# Minibinder variants against a Bacillaceae AbrB/MazE/SpoVT family protein

A tyrosine on an exposed strand marked the binding site on this target, an AbrB/MazE/SpoVT family DNA-binding domain-containing protein from Bacillaceae. All structures and binding effects described here were predicted by a model, and none was measured.

Target sequence: MTVYKRRIYNNGQIAVPKKLQKQLNFNAGDLLFIYILDKSIIIKANHDNKDLNQCYLSGNRISIPKEIRNILGITSDTPLIMGITDDKNGIFIKIEI

Starting minibinder, 63 residues: MRRRPFIIAAGNRDAPPAELRRAVRALARARRGRAEWRIELIEFEGRERYAIVARYPDGEFLQ

Modelled complex:
């Protein structure tokens, strides 16, 4: 399993590697579901629960909502890891321990 | 067809309600009262889970 080490930018955005976008068939301008599951941020193009929060893939970046950052205690100083979820349908982001 | 509530977090049913309540209080402090936060038991991804459900007053934009 390949993981990518990342930090968010000061504006709350995080870069998503092109390889992950290609593996998941994410395209610039797509509207993605974004939510916390346990202690991970999950990003998926498809989900059965349409009430989940959403975000755009803007170029190669996603804005992590400030509410999610506040819940998890994430700042630009927080080391994060990013990878593909076990079901291979989305991206996970979590604090590197 | 006004703004509807949206879900921003879910935990396992085993997560203690106190941890979820602490998260909601932290959000309320950070938001200064602009959004309403609730903890609801929902079916999510095949299991019952506690979820944080947020909604903004009418006329507010999503962040």
């Amino acid at each position: 399993m390949t993981v990518y080490k990342r930090r968010i930018y000061n504006n709350g955005q995080i870069a998503v590697p092109k390889k992950l976008q290609k593996q998941l068939n994410f395209n610039a301008g797509d509207l993605l579901f974004i939510y916390i599951l346990d202690k991970s941020i999950i990003i998926k193009a498809n989900h059965d629960n349409k009430d989940l929060n959403q975000c755009y893939l803007s170029g190669n970046r996603i804005s992590i909502p400030k509410e999610i950052r506040n819940i998890l205690g994430i700042t630009s100083d927080t080391p994060l890891i990013m990878g593909i979820t076990d079901d291979k349908n989305g991206i996970f982001i979590k604090i590197e321990i | 067809m006004r703004r509807r509530p949206f879900i921003i977090a879910a935990g396992n049913r085993d997560a203690p309600p106190a941890e979820l309540r602490r998260a909601v209080r932290a959000l309320a402090r950070a938001r200064r009262g602009r959004a309403e936060w609730r903890i609801e038991l929902i079916e999510f991804e095949g299991r019952e889970r506690y979820a944080i459900v947020a909604r903004y007053p009418d006329g507010e934009f999503l962040q």

The tyrosine, target Y35, lay against the binder's F44 and E45. The binder's first strand made backbone hydrogen bonds to target I36 and D38 and to the target loop bearing D51 and N53, while its helix rested on the target helix at E67 and I71. Each mutant below was made from, and compared with, the baseline, meaning the best design up to that point. All mutations were in the binder.

1. I8Y and F44D were made together. I8, in the first strand, paired its backbone with target I36 and lay against N53 and I71; F44, in the second, covered target Y35, H47 and L52. The modelled interface deteriorated sharply, and the starting design was kept. No reliable pose emerged. Aspartate probably suited the largely hydrophobic patch poorly, though neither mutation was tested alone.

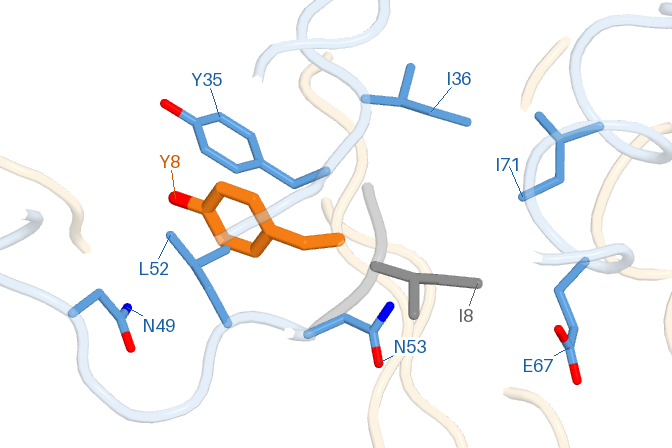
I8Y overlaid on the baseline pose near target I36, N53 and I71, with the old side chain gray, the new one orange and target residues blue. In every panel, a dashed line is a polar contact in that particular model; a bond that most other predictions lack is treated as absent in the text.

2. I8P and A10L changed two strand residues whose backbones bonded to target I36 and, for A10, also D38. The pair was predicted to impair binding and was dropped. The binder could not be placed with confidence. Proline lacks the amide hydrogen used in strand pairing, making it the likelier cause.

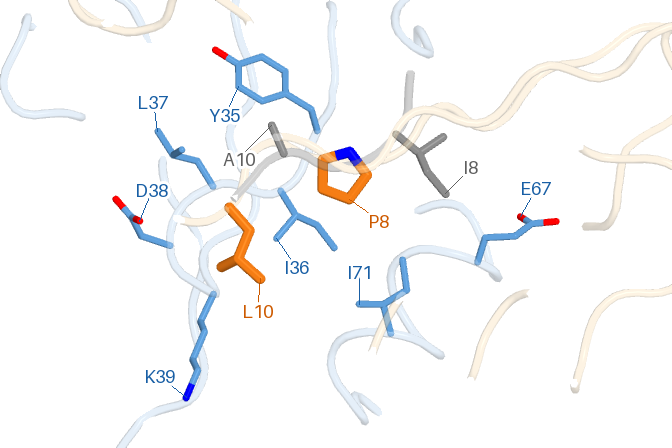
I8P and A10L beside target Y35, I36, L37 and D38.

3. F6R, Y56H and Q63N replaced a strand residue resting on target N53 and two loop residues with no lasting target contact. The score was essentially unchanged, so the baseline stood. R6 hydrogen-bonded to N53 and formed a salt bridge with target E67, polar contacts that may only have repaid the cost of shedding water.

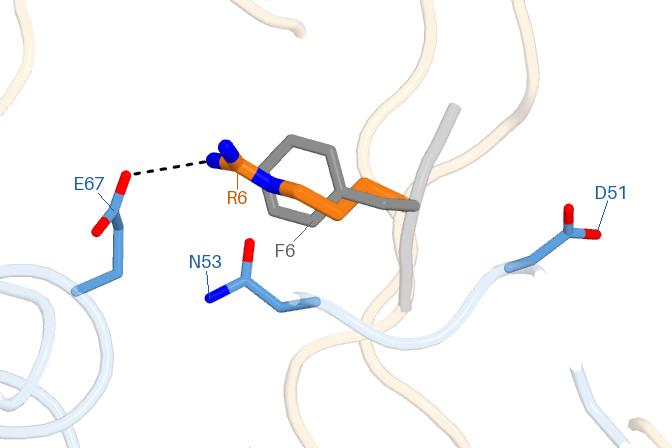
F6R with target D51, N53 and E67.

4. I7T, A10I and E45I came together. I7 had backbone bonds to target D51 and N53 and leaned on L52, A10 paired with target I36 and D38, and the loop residue E45 hydrogen-bonded to target Y35 and H47. A large predicted loss followed, with no dependable pose. Poorer packing at position 7, crowding at 10 or the removal of the glutamate could each have contributed.

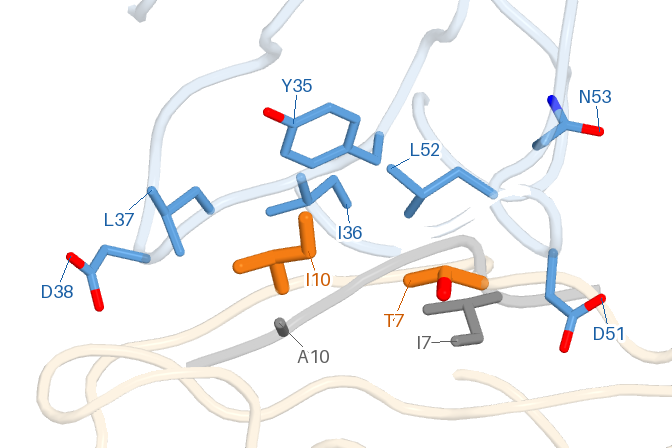
I7T and A10I overlaid on the baseline pose, with target I36, D38, D51, L52 and N53.

5. I8R and F44R put arginines where I8 had met target N53 and I71 and where F44 had met Y35, H47 and L52. This mutant was far inferior by the score. Its placement was uncertain, but burying long, charged side chains at two packing positions was probably costly.

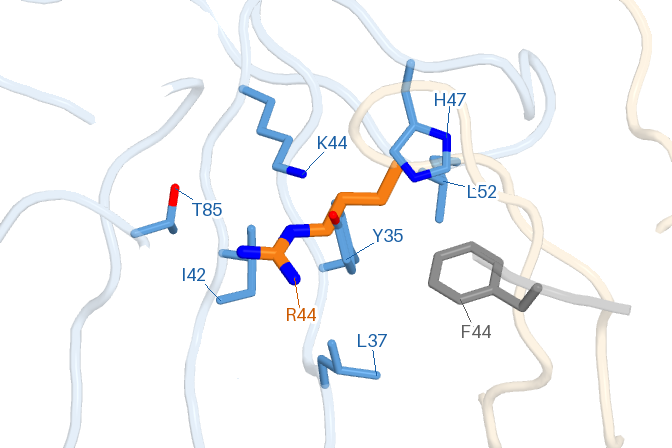
F44R overlaid on the baseline pose among target Y35, L37, K44, H47 and L52.

6. A9L and A30N enlarged a strand alanine touching target I36 and a helix alanine grazing target N70. Predicted binding stayed about level, and neither was kept. L9 only brushed target I36 and L37. Backbone bonds from I7 to target N53, and from A10 and N12 to target D38, disappeared, while E45 settled against target Y35, perhaps partly compensating.

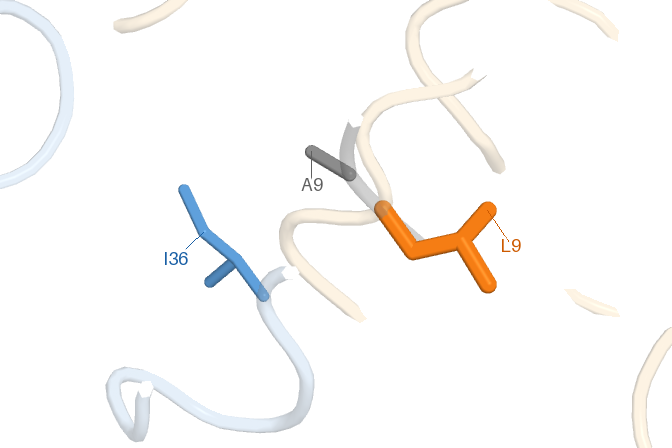
A9L next to target I36.

7. I8P, A10L and N12P altered the stretch bonded to target I36 and D38, including the loop residue N12, which held D38 through both backbone and side chain. The modelled interface deteriorated, leaving no trustworthy pose. As in mutant 2, proline at position 8 plausibly interrupted the strand pairing.

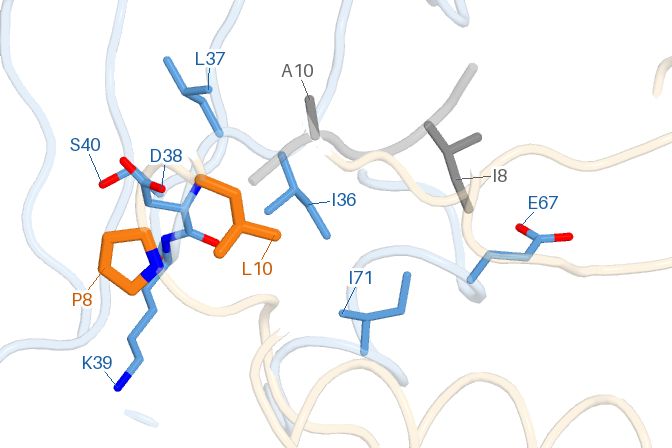
I8P and A10L overlaid on the baseline pose along target I36, L37 and D38.

8. I8F alone put an aromatic ring in place of the isoleucine lying against target N53 and I71. There was no appreciable predicted gain or loss, and the baseline remained. F8 kept the backbone bond to target I36 but not the isoleucine's packing, and F6 came away from N53. Preserving the strand pairing may have been enough to make the ring tolerable.

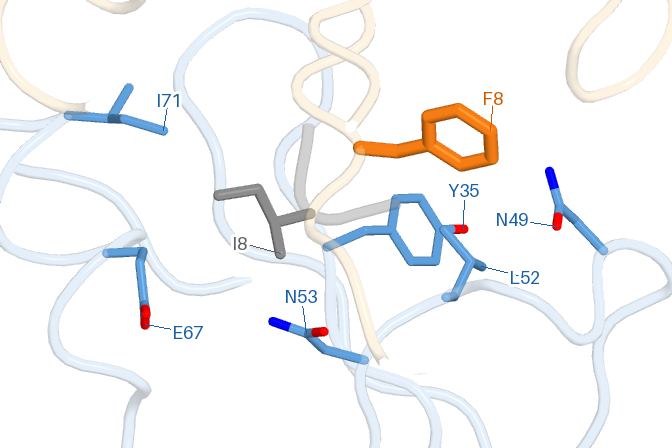
I8F with target L52, N53, E67 and I71.

9. I7V, A9G and N12D changed residues that contacted target L52, I36 and D38, respectively. The mutant scored much like the baseline and was set aside. V7 retained L52 and the backbone bond to target D51, though not that to N53. G9 made only faint contact, and D12 kept its backbone bond to D38 despite their like charges. The contacts did not explain why this cost so little.

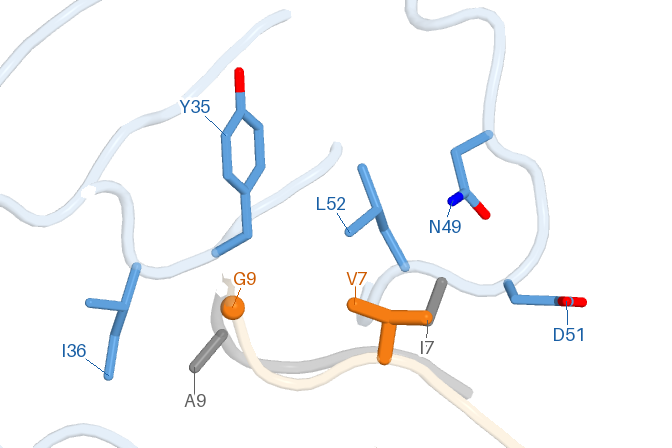
I7V and A9G near target Y35, I36, D51 and L52.

10. E45G removed the loop side chain that hydrogen-bonded to target Y35 and H47. The result was a predicted loss. No pose was secure enough to read, but the missing hydrogen bonds and a more flexible loop were both plausible causes.

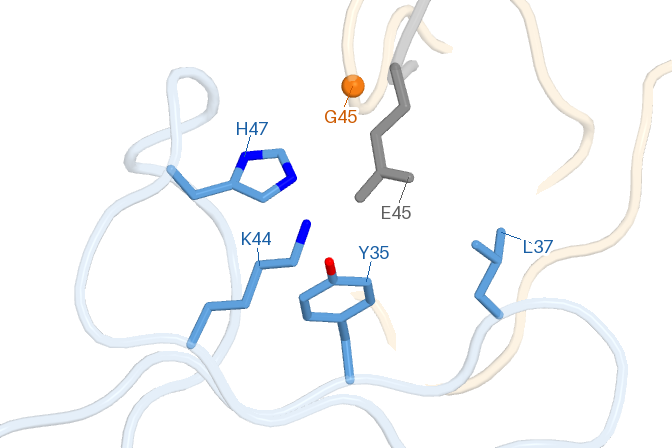
E45G overlaid on the baseline pose, with target Y35, L37, K44 and H47.

11. E45K reversed the charge of that same partner of target Y35 and H47. It was predicted to impair binding severely, and again the binder had no well-defined position. Lysine cannot accept hydrogen bonds as glutamate does, and the nearby target K44 may have repelled it, which would fit its faring worse than glycine.

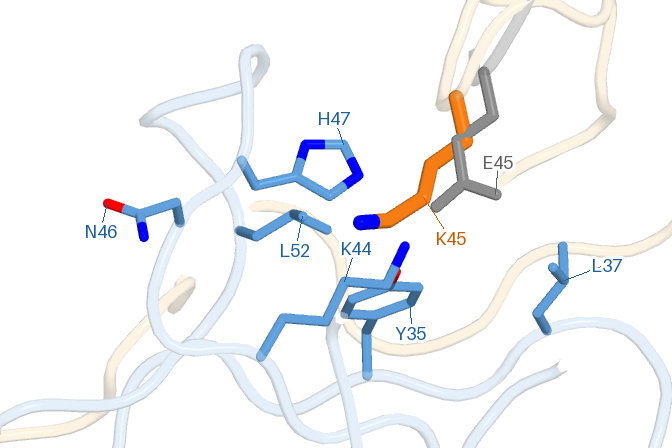
E45K overlaid on the baseline pose near target Y35, K44 and H47.

12. F6R, I8F and A10L were combined in the first strand, where F6 had touched target N53, I8 had touched N53 and I71, and A10 had paired with I36 and D38. The modelled interface improved greatly, and this mutant became the baseline. F8 and L10 kept their backbone bonds, with F8 now against target N53 and E67 and L10 against Y35; R6 merely skimmed D51 and N53. Elsewhere, binder R49 gained a salt bridge to target D38 and binder I52 reached target I71, while E45 lost its bond to Y35. F6R and I8F had each appeared in neutral mutants, so either the leucine or the combination was probably responsible, perhaps by adding nonpolar surface along an intact strand.

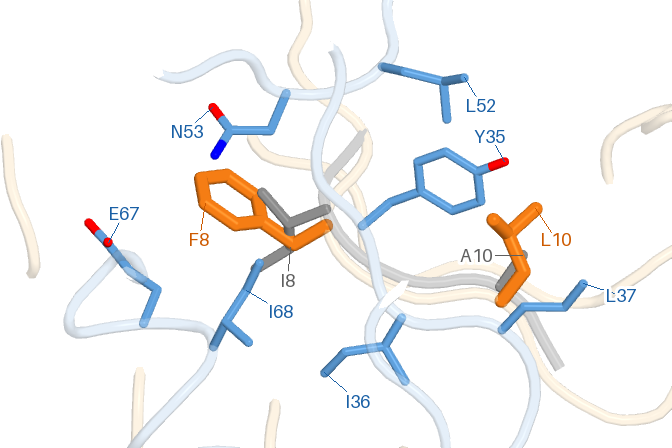
I8F and A10L with target Y35, I36, N53 and E67.

13. A9E introduced a charge at the small strand residue resting on target I36. Against the new baseline, it brought a large predicted loss. E9 still touched I36 and F8 reached target I68, but L10 lost its backbone bond to target D38 and A23 left target I71. Since mutants carrying glycine or leucine here had been tolerated, a carboxylate in nonpolar surroundings seemed a likelier problem than size.

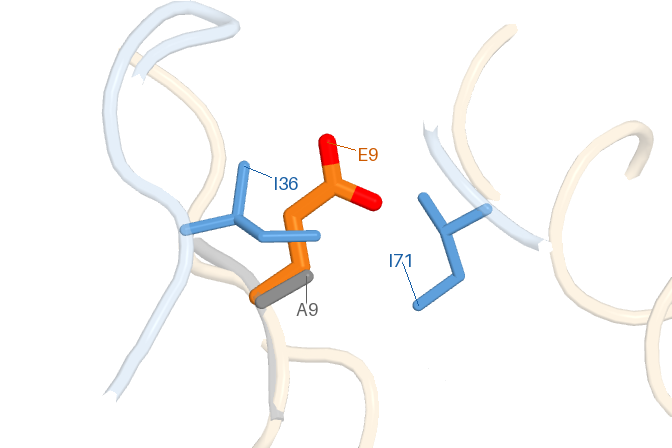
A9E with target I36 and I71.

14. R6L exchanged the arginine at the fringe of target D51 and N53 for a hydrophobic residue. The mutant was inferior by the score, so R6 stayed. L6 made the same marginal contacts, which left the difference unexplained. Arginine may simply have been better suited to this polar, acidic neighborhood.

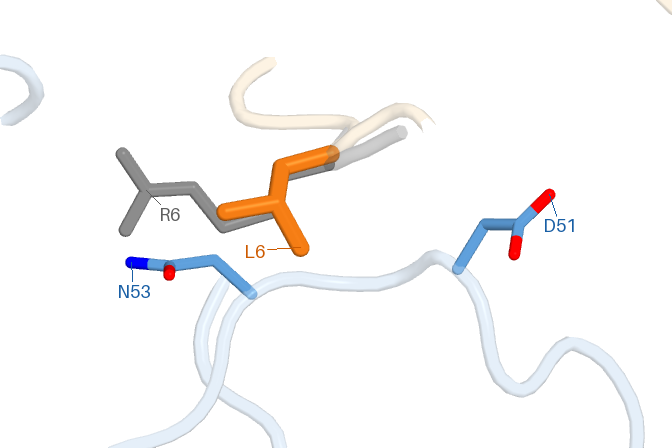
R6L beside target D51 and N53.

15. L27A shortened a helix residue lying on target E67 and I71. It was predicted to improve binding and was carried forward. A27 still touched both residues. A26 gained packing and a backbone hydrogen bond with target N70, A30 met target K66, and binder R32 moved away from the like charge of K66, although I52 lost target I71. The smaller side chain probably let the two helices sit closer together.

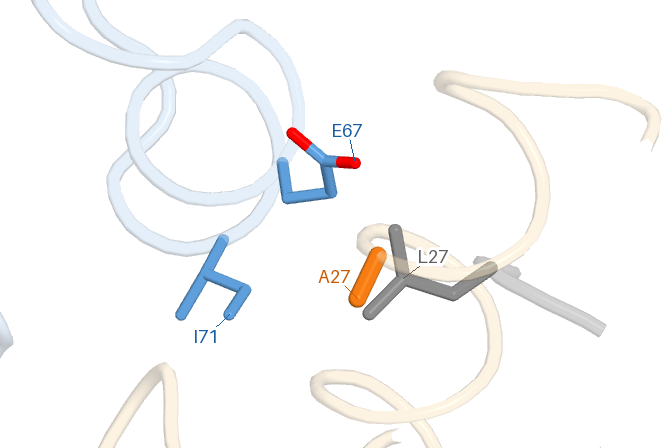
L27A facing target E67 and I71.

16. A9L and A26R enlarged the strand alanine on target I36 and the helix alanine on target N70. Predicted binding hardly moved, and the baseline was retained. L9 stayed on I36, while R26 kept N70 and added packing on target I71 and a hydrogen bond to its backbone. Binder Y56 bonded to target E67, but L10 left target Y35, so the changes may have offset one another.

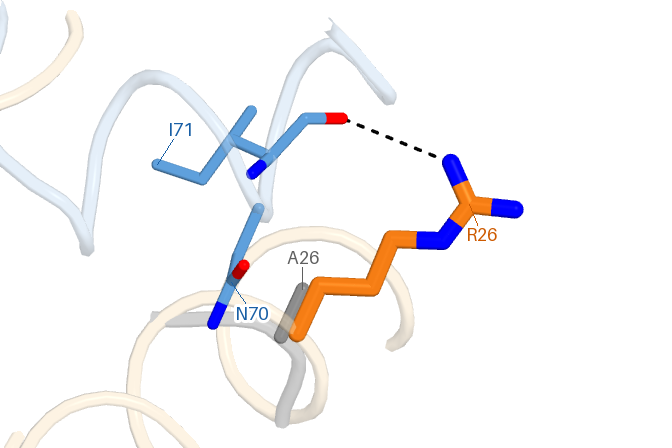
A26R with target N70 and I71.

17. G11L and N12P changed the end of the first strand and the start of the next loop, both by then only lightly touching target D38. A predicted gain made this the new baseline. P12 rested on D38, whereas L11 remained peripheral. R32 gained packing and a salt bridge with target E67, and L10 lost contact with target Y35. Replacing glycine and adding proline may have stiffened the strand's exit, though their separate effects were unknown.

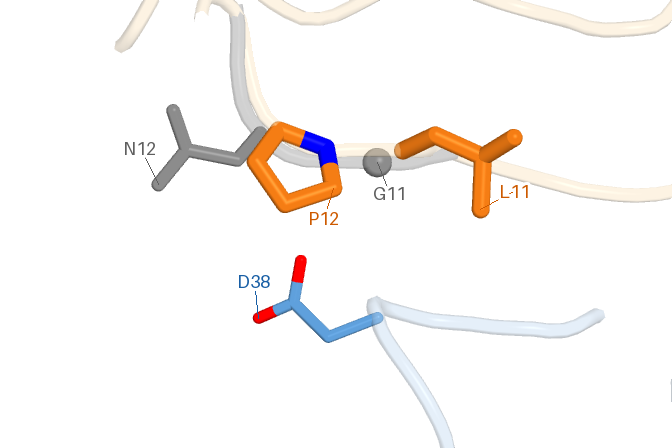
G11L and N12P near target D38.

18. A30T placed a hydroxyl-bearing side chain at a helix position touching target K66 and E67. The score was about the same, and alanine was kept. T30 preserved both contacts and hydrogen-bonded to E67, a benefit perhaps cancelled by threonine's lower preference for helices.

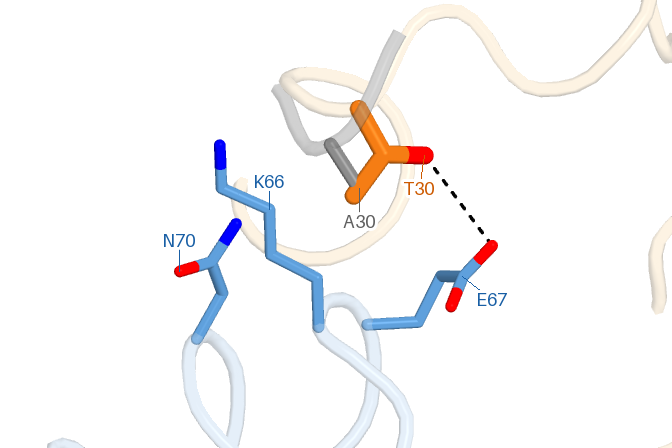
A30T with target K66, E67 and N70.

19. W37H and F44S shrank two aromatic residues of the second strand: W37 lay on target E67, and F44 on target Y35, L37, H47 and L52. The modelled interface deteriorated, and neither mutation was adopted. H37 had no persistent contact, and S44 scarcely reached H47. The salt bridges from R4 to target D51 and from R32 to E67 also vanished. New packing by F8 on target P65 and by L10 on Y35 and L37 apparently could not make up for these losses.

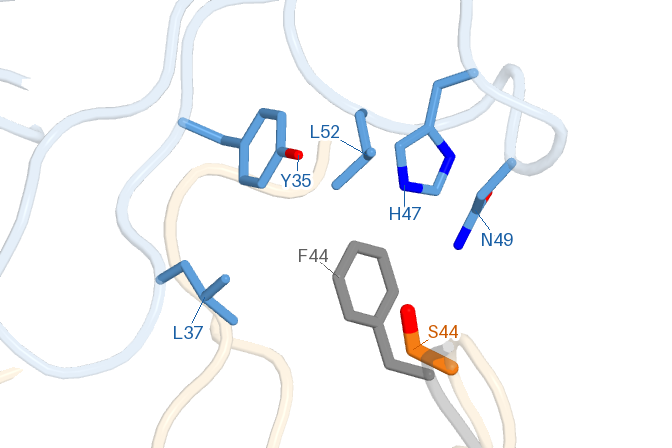
F44S among target Y35, L37, H47 and L52.

The best design overall was mutant 17, far superior to the start by the score. It carried F6R, I8F, A10L, G11L, N12P and L27A.

Final sequence: MRRRPRIFALLPRDAPPAELRRAVRAAARARRGRAEWRIELIEFEGRERYAIVARYPDGEFLQ

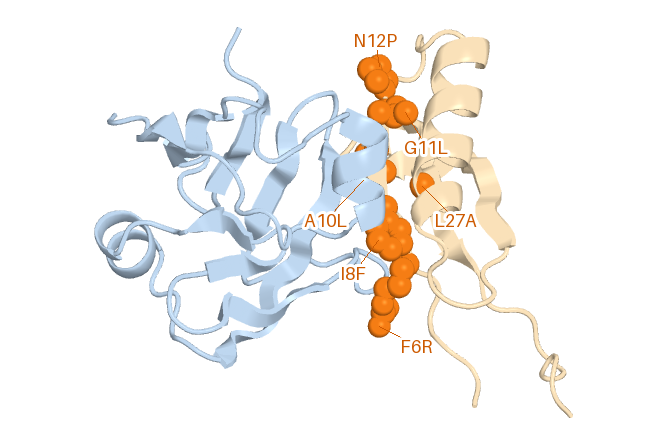
The whole final complex, with the target pale blue, the binder pale orange and side chains that differ from the start as orange spheres.

Taken together, the predictions favored a binder whose first strand paired with the target backbone, through position 7 to target D51 and N53 and through positions 8 and 10 to target I36 and D38. The preferred side chains there were nonpolar: I7 on target L52, F8 against N53, E67 and I68, A9 on I36, and leucine at 10. Arginine outranked leucine at position 6, and L11 with P12 was favored at the strand's end.

Around that strand, the predictions favored an aromatic residue at binder position 44 over target Y35, L37, H47 and L52, with glutamate at 45 bonding to H47. On the helix, alanine was preferred to leucine at 27, and alanines sufficed at 26 and 30. W37 rested on target E67, and binder R4, R32 and R49 paired with target D51, E67 and D38, respectively, although these arginines were never mutated.

The clearest things to avoid, each a predicted loss on its own, were glutamate at position 9 and glycine or lysine at 45. Mutants with proline, arginine or tyrosine at 8, or a charged or small polar residue at 44, also ranked lower, but always carried other mutations. Extra hydrogen bonds from positions 6, 26 and 30 came with no clear predicted gain.